The target is a sulphate transporter/antisigma-factor antagonist from Modestobacter, possibly a single domain of it: MAVTCPVGPGGRPTGAEPVPRLLTDPVDASGPRTSQVTVGRQLVAGRAAEIHSVVDEALRTDPAVLRLRLHEVELFDAAGVGLLLRLQAQARRQGTDLVCSGPPRRLVAVLHRTGAVHLLTVVA

The starting design is a 72-residue minibinder: MEFSLEALEKLSLEAIEKFFSLILRGLGYDPDSDKYSFDPNGKGAKKLAKSAKKLFKKHPALKWYYKFAMRQ

Predicted starting complex, target first:
């Protein structure tokens, strides 16, 4: 019996990754020092601790900007909306500008209707 | 002024989930259709205000944000 393991160079799939993760941004004198976090597929209560952990790591380097990439979000709940505002408060406390990029249309609508859009920086 | 952000930072995730669930429910948000059906004089709004009473006693600053959200 042959066992086929999906282990290749790097040990991870190259497709869209549904989990929260830190992206390395080059340290460059041409712009503000920026950390990037991609939230993944689920912005929900069950993922909040994992998202917080990745954001904590991203903030540890004391960046000028933290870009929170929301383009992979397919599912969100009330806890997820509140989490964005908690992360905004956390970043502001240490002087980091939080930028939420690429939220899906349904999330944008909720941010507008709840008024959260006025407390965040949201870009396409 | 900026009370809402600082108040949210101090909340447990459970309290945050309950608070934003109250807001979305009060707005009549239907996640399947991305629609809102809020009626400030309806029975749903009254029931939700009653359910929120305990939370607002614990976190009075959130009452302002709730009122703000119901007007948006």
């Amino acid at each position: 019996m042959a066992v086929t393991c999906p282990v290749g160079p790097g040990g991870r799939p190259t497709g869209a990754e549904p989990v929260p993760r830190l992206l390395t941004d080059p340290v460059d004198a041409s712009g503000p020092r920026t950390s990037q976090v991609t939230v993944g597929r689920q912005l929900v209560a069950g993922r909040a601790a994992e998202i917080h952990s990745v954001v904590d790591e991203a903030l540890r380097t004391d960046p000028a900007v933290l870009r929170l990439r929301l383009h992979e979000v397919e599912l969100f709940d009330a806890a997820g909306v509140g989490l964005l505002l908690r992360l905004q408060a956390q970043a502001r406390r240490q002087g980091t500008d939080l930028v939420c990029s690429g939220p899906p249309r349904r999330l944008v609508a909720v941010l507008h209707r709840t008024g959260a859009v006025h407390l965040l920086t949201v870009v396409a | 002024m900026e009370f809402s952000l600082e108040a949210l930072e101090k909340l447990s995730l459970e309290a945050i989930e309950k608070f934003f669930s109250l807001i979305l429910r009060g707005l009549g948000y239907d996640p399947d259709s991305d629609k809102y059906s809020f009626d400030p004089n309806g029975k749903g709004a009254k029931k939700l205000a009653k359910s929120a009473k305990k939370l607002f006693k614990k976190h009075p600053a959130l009452k302002w944000y709730y009122k703000f959200a119901m007007r948006q």

The site is largely helical. One stretch of the target presents A78, V81, G82, L85 and A89, and another presents V110, T114, A116 and L119. Among these small or nonpolar residues lie the positively charged R86, R92, R106 and R113, while a loop adds F76 and D77.

All structures and binding effects described here come from computation, and none has been measured. Each candidate is made from, and compared with, the working design, meaning the best so far.

Problem 1. E9, in binder helix 1, touches target A89 and forms a salt bridge with R93. In helix 2, L13 and I23 meet target A48 and T114 respectively, and the terminal Q72 contacts target R113 and G115. What do E9L, L13A, I23A and Q72G do together?

Solution. The candidate ranks far lower, with no reliable binding pose. Removing a charge pair while trimming three contacting side chains probably costs too much, though the effects cannot be separated.

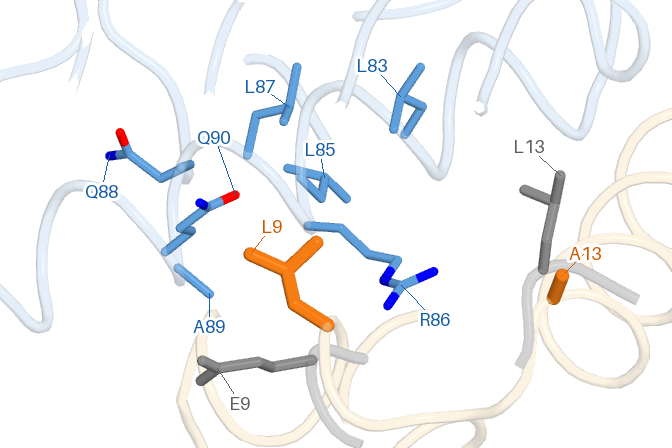
E9L and L13A are overlaid on the earlier pose near target L85, R86 and A89, with old side chains gray, new ones orange and target residues blue. Dashes in these pictures mark polar contacts in a single prediction; a bond that most other predictions lack is treated as absent in the text.

Problem 2. F20, in binder helix 2, lies against target A78, V81, G82 and L85, while its neighbor S21 only grazes target A78. How do F20S and S21V fare?

Solution. They are expected to hurt greatly, and the binder cannot be placed with confidence. The likelier cause is F20S, since a small polar serine cannot cover the nonpolar patch under the ring.

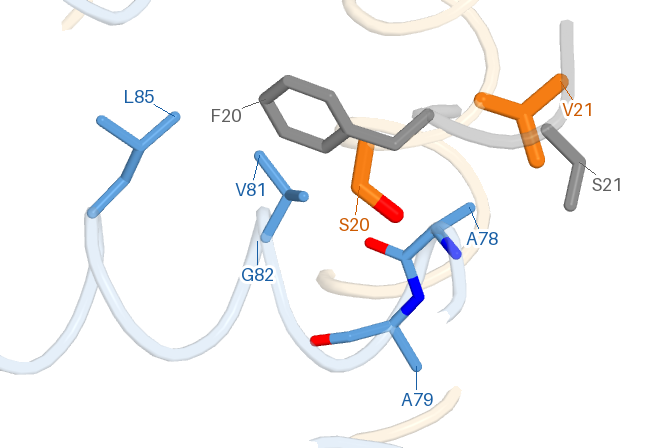
F20S and S21V appear with target A78, V81, G82 and L85.

Problem 3. L24, in binder helix 2, rests on target A78, and R71, in helix 4, has no lasting target contact. What follows from L24S and R71Y?

Solution. This pair underperforms badly in silico, leaving the pose uncertain. Since only the leucine touches the target steadily, its lost hydrophobic contact is the more plausible explanation.

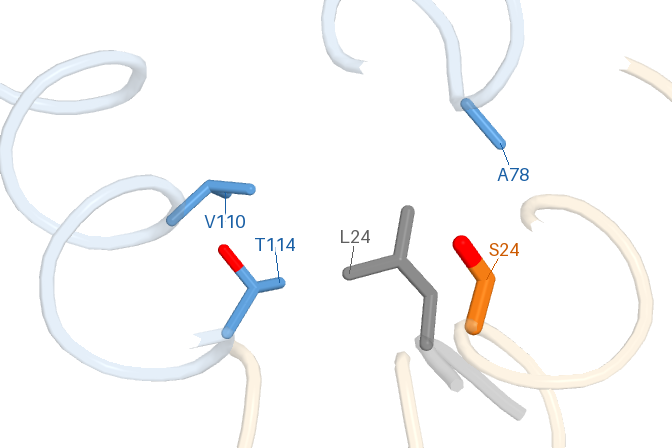
L24S is shown beside target A78, V110 and T114.

Problem 4. Binder S21 brushes target A78 from helix 2, and binder loop residue D32 makes no steady contact. Do S21P and D32W matter?

Solution. The candidate ranks much lower and has no dependable pose. Lost contacts hardly explain this. Proline lacks a backbone amide hydrogen and may distort helix 2, although the bulky tryptophan could contribute.

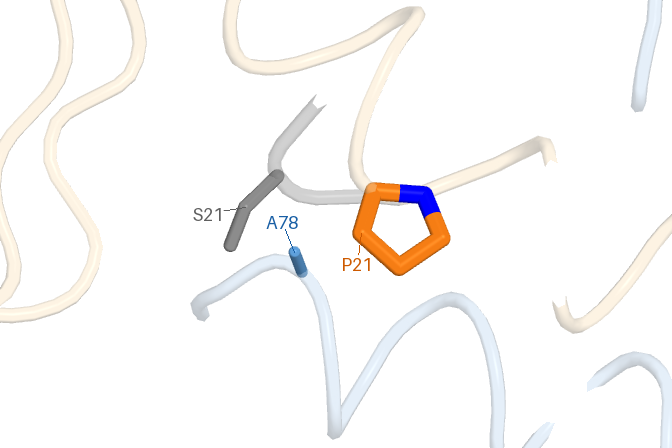
S21P is drawn next to target A78.

Problem 5. Binder L13 touches target A48 from helix 2, and loop residue D34 leans on target R106. What is the effect of L13M and D34N?

Solution. The candidate ranks higher and becomes the working design. M13 keeps target A48 and also reaches L83 and R86, while N34 stays against target R106. Binder Y65 gains target L85, and binder Q72 loses its backbone hydrogen bond to target R113. Methionine's longer, flexible chain may account for the gain, but neither replacement is tested alone.

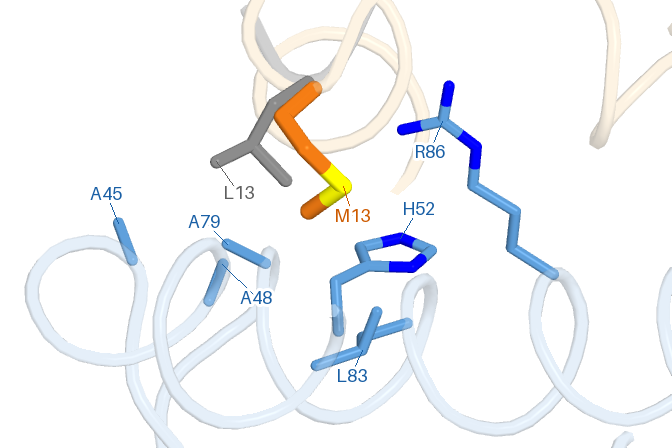
L13M appears among target A48, L83 and R86.

Problem 6. Binder loop residue F3 touches target L119. Y65, in helix 4, contacts target L85 and L119 and hydrogen-bonds to the backbone of T114 and A116. How do F3L and Y65W compare?

Solution. They are expected to help, and both carry forward. L3 meets target G115, and W65 retains the tyrosine's contacts except the bond to target A116. Binder F20 gains target T114, while binder N34 and Q72 gain hydrogen bonds to target R106 and H112 respectively. Binder Y36 loses target R113. The new pair may seat the binder better overall.

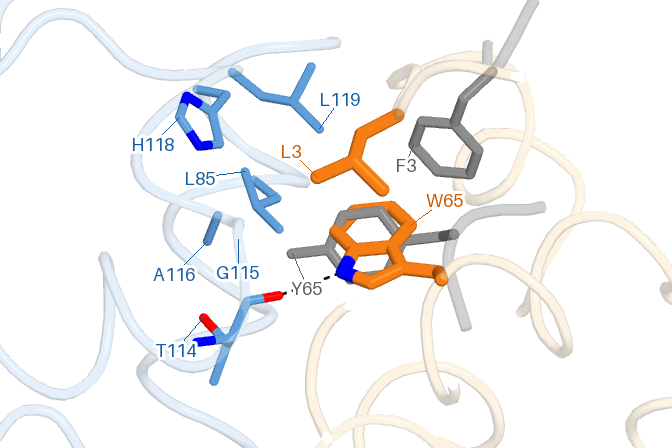
Y65W and F3L are shown with target L85, T114, G115 and L119.

Problem 7. Binder F20 now covers target A78, V81, G82, L85 and T114, and loop residue F38 touches target R113. What happens with F20M and F38Y?

Solution. In silico, the candidate underperforms by a wide margin. M20 loses target G82 and L85, and Y38 holds no steady contact. Glycine leaves room for a flat ring to lie close against a helix, a fit that methionine probably cannot reproduce. The loss at position 38 may also count.

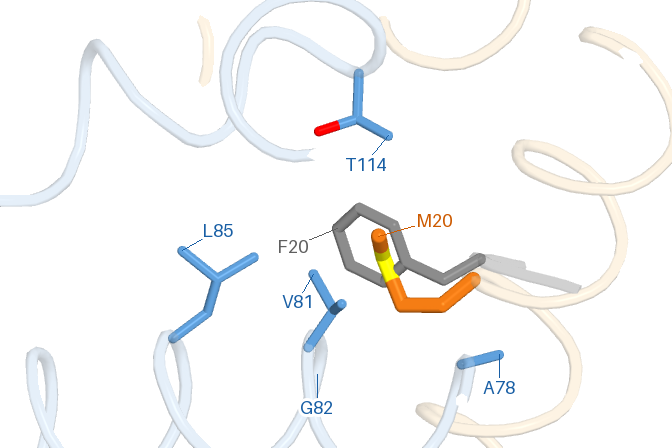
F20M is seen against target A78, V81, G82, L85 and T114.

Problem 8. In binder helix 2, E17 touches target A79, and F20 covers the patch around target G82. Where do E17D and F20I rank?

Solution. They rank far lower, without a credible pose. Isoleucine is hydrophobic but branches near the backbone, suggesting that shape matters at position 20, though E17D cannot be excluded here.

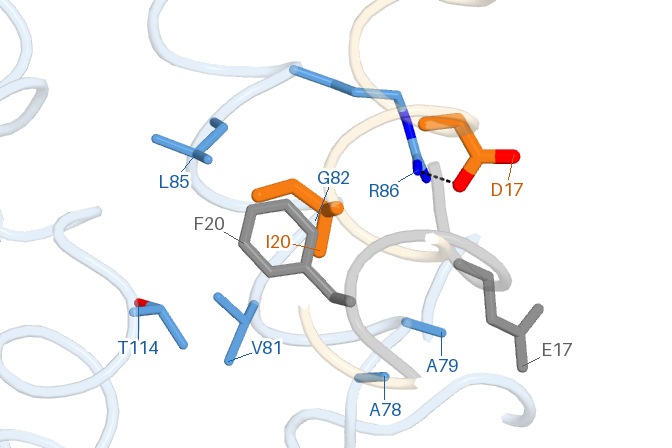
F20I and E17D appear near target A79, G82, L85 and R86.

Problem 9. L5, in binder helix 1, contacts target L85, Q88, R92 and L119. In the binder's loops, N34 bonds to target R106, F38 touches target R113, and Q72 bonds to target H112 and R113. What do L5D, N34I, F38R and Q72K yield?

Solution. The set is expected to hurt severely, and no clear pose emerges. Aspartate plausibly suits the target's leucines poorly, and new positive charges near target R113 may be repelled.

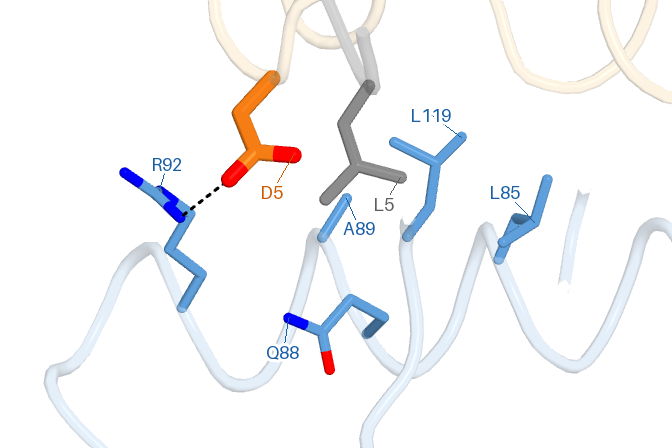
L5D is drawn with target L85, Q88, R92 and L119.

Problem 10. K10, in binder helix 1, has no stable contact, whereas binder E17, F20 and F38 meet target A79, the G82 patch and R113 respectively. How do K10Q, E17D, F20M and F38K perform?

Solution. They underperform heavily in silico, with the placement unresolved. Giving up both phenylalanines again is a reasonable suspect.

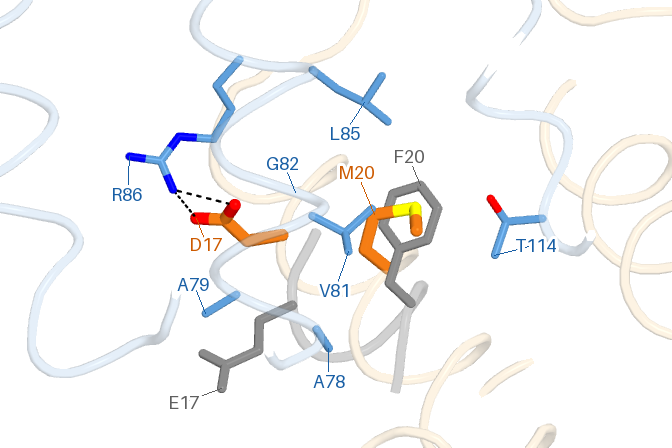
F20M and E17D are shown by target A79, V81, G82 and R86.

Problem 11. Binder E9 touches target A89 and now pairs with R92. Binder E17 and L24 touch target A79 and A78 respectively, and binder D32 has no steady partner. What comes of E9D, E17D, L24F and D32N?

Solution. This candidate outperforms the working design in silico and takes its place. F24 spans target D77, A78, V81 and V110, and D17 forms a salt bridge with target R86. D9 keeps only the bridge to target R92, and N32 skims target L75 and R106. Other contacts shift, with binder P31 gaining target F76 and binder L5 losing target L85.

The broader ring and new charge pair are plausible contributors, though neither is isolated. E17D is tolerated here, which points toward other replacements, notably at position 20, in the earlier candidates containing it.

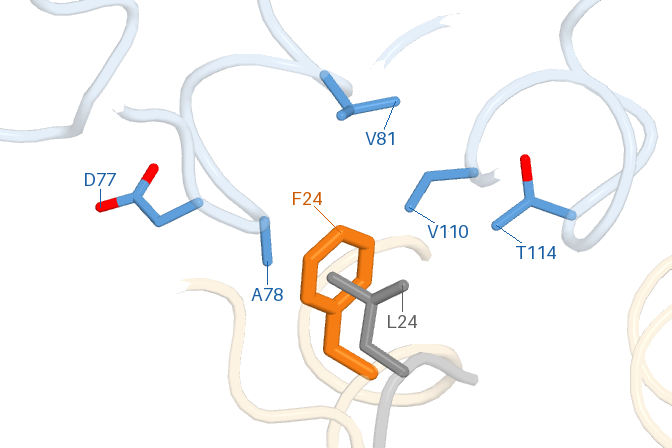
L24F appears with target D77, A78, V81 and V110.

Problem 12. Binder L5 sits against target Q88, R92 and L119, while binder F38 now lacks a steady contact. What do L5P and F38D do?

Solution. The candidate ranks lower. P5 retains only target R92, which gains a salt bridge from binder E6. That bridge apparently fails to offset the lost leucine packing, though F38D may play a part.

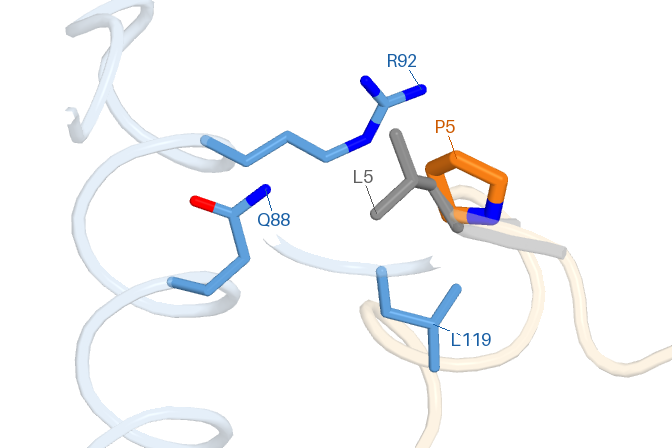
L5P is shown near target Q88, R92 and L119.

Problem 13. Binder D9 pairs with target R92, and binder F20 contacts target A78, V81, G82, L85 and A116. How do D9N and F20Y fare?

Solution. They are expected to hurt substantially. N9 touches target R92 without a salt bridge. Y20 keeps most ring contacts and hydrogen-bonds to target T114, but binder Y29 loses target V110 and binder P31 loses target F76 and R106. Accommodating the hydroxyl may shift the binder, adding to the cost of the lost charge.

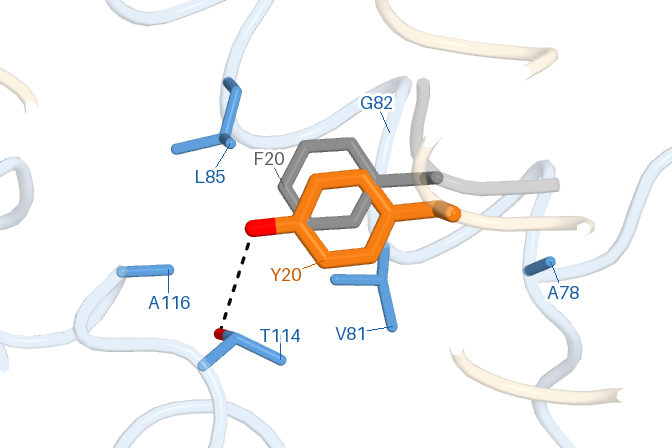
F20Y is drawn among target V81, G82, L85, T114 and A116.

Problem 14. Binder L5 meets target Q88, R92 and L119, and L27, in helix 2, meets target R113. Loop residue Y29 touches target F76 and V110, while F68, in helix 4, grazes target G115 and H118. What results from L5M, L27Q, Y29E and F68A?

Solution. The candidate ranks far lower and cannot be positioned reliably. Making positions 27 and 29 more polar probably weakens their packing, and the other replacements may add to the loss.

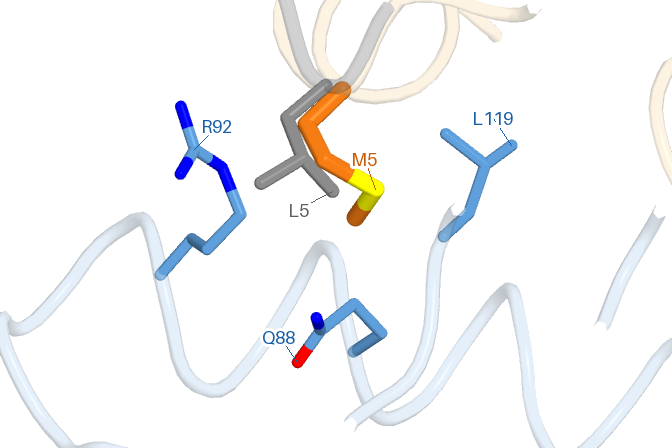
L5M is overlaid on the earlier pose beside target Q88, R92 and L119.

Problem 15. Binder loop residue S4 brushes target L119, and binder F24 covers target D77, A78, V81 and V110. Binder I23 and A69 both touch target T114, and A69's backbone bonds to target R113. What about S4T, I23L, F24G and A69P?

Solution. Together they underperform sharply in silico, giving no trustworthy pose. Glycine removes the ring entirely and proline may disturb helix 4, so either could be responsible.

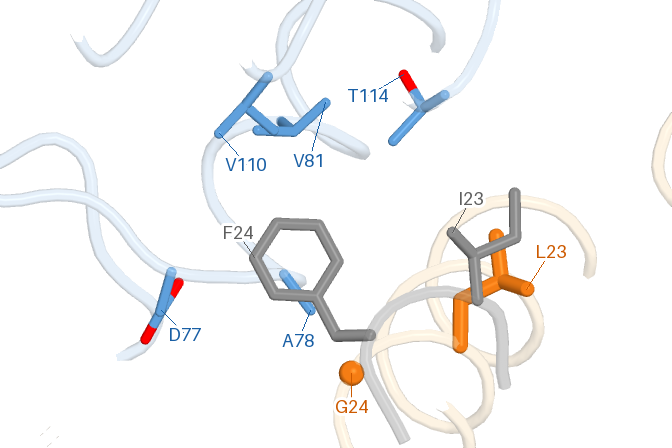
F24G and I23L are laid onto the earlier pose near target A78, V81, V110 and T114.

Problem 16. In the binder's opening loop, L3 rests on target L119, which binder S4 only skims. How do L3H and S4M rank?

Solution. They rank much lower. H3 has no lasting contact, M4 takes over target L119, and binder M1 reaches target H118. However, binder L5 and L8 both lose target Q88, and binder A69 loses its bond to target R113. The loop's new arrangement may pull other contacts out of place.

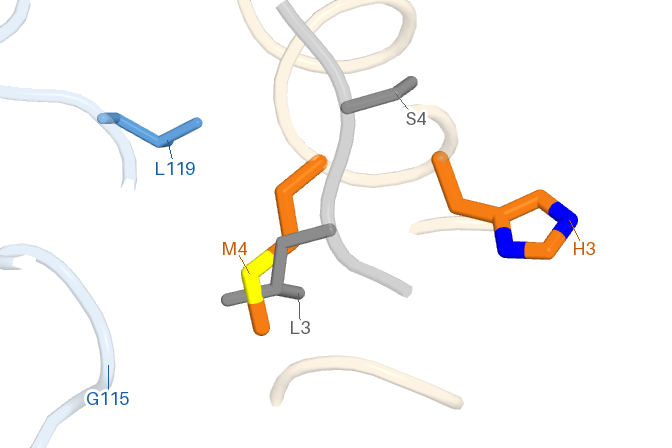
L3H and S4M appear by target G115 and L119, with the old binder laid onto the new pose.

Problem 17. Binder L5 contacts target Q88, R92 and L119, and binder F24 covers the patch around target V81. Binder L27 meets target R113, and binder Y29 meets target F76 and V110. What do L5E, F24M, L27I and Y29H produce?

Solution. These replacements are expected to hurt greatly, and the pose is undetermined. A charge beside target L119 and reduced aromatic surface at positions 24 and 29 are possible causes.

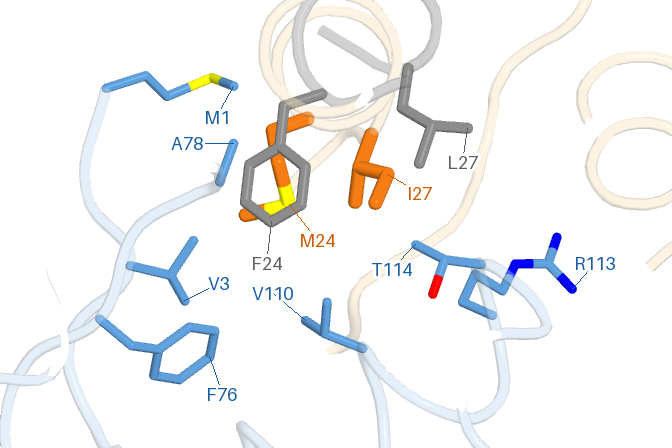
F24M and L27I are shown with target F76, A78, V110, R113 and T114.

The best design overall is candidate 11, which ranks far higher than the start and has a confidently predicted interface. It carries F3L, E9D, L13M, E17D, L24F, D32N, D34N and Y65W: MELSLEALDKLSMEAIDKFFSLIFRGLGYDPNSNKYSFDPNGKGAKKLAKSAKKLFKKHPALKWWYKFAMRQ

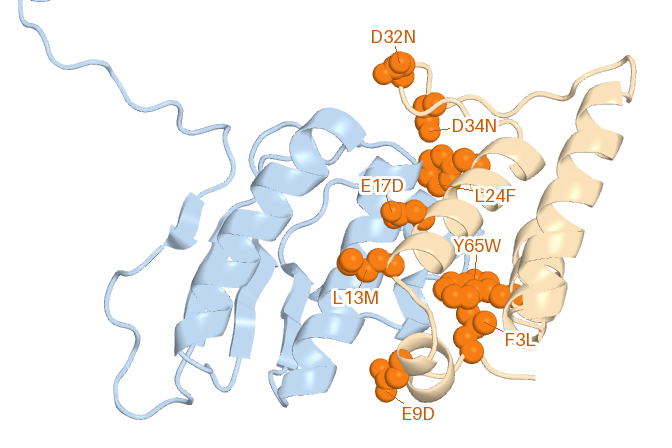
The final complex shows the target in pale blue and the binder in pale orange, with side chains that differ from the start as orange spheres.

Because every candidate combines replacements, preferences at single positions remain inferences. The predictions favor a hydrophobic face on binder helix 2, with phenylalanines at 20 and 24 covering target A78, V81, G82, L85 and V110, supported by binder M13, I16, I23 and L27. They also favor leucines at 3 and 5 and tryptophan at 65 around target L119, and binder Y29 and P31 against target F76. Acidic side chains at 9 and 17 complement target R92 and R86.

The predictions disfavor candidates that replace F20, even with tyrosine, shrink position 24, or put charged or polar groups in place of packing leucines. Prolines within the binder's helices and added positive charge near target R113 also look best avoided.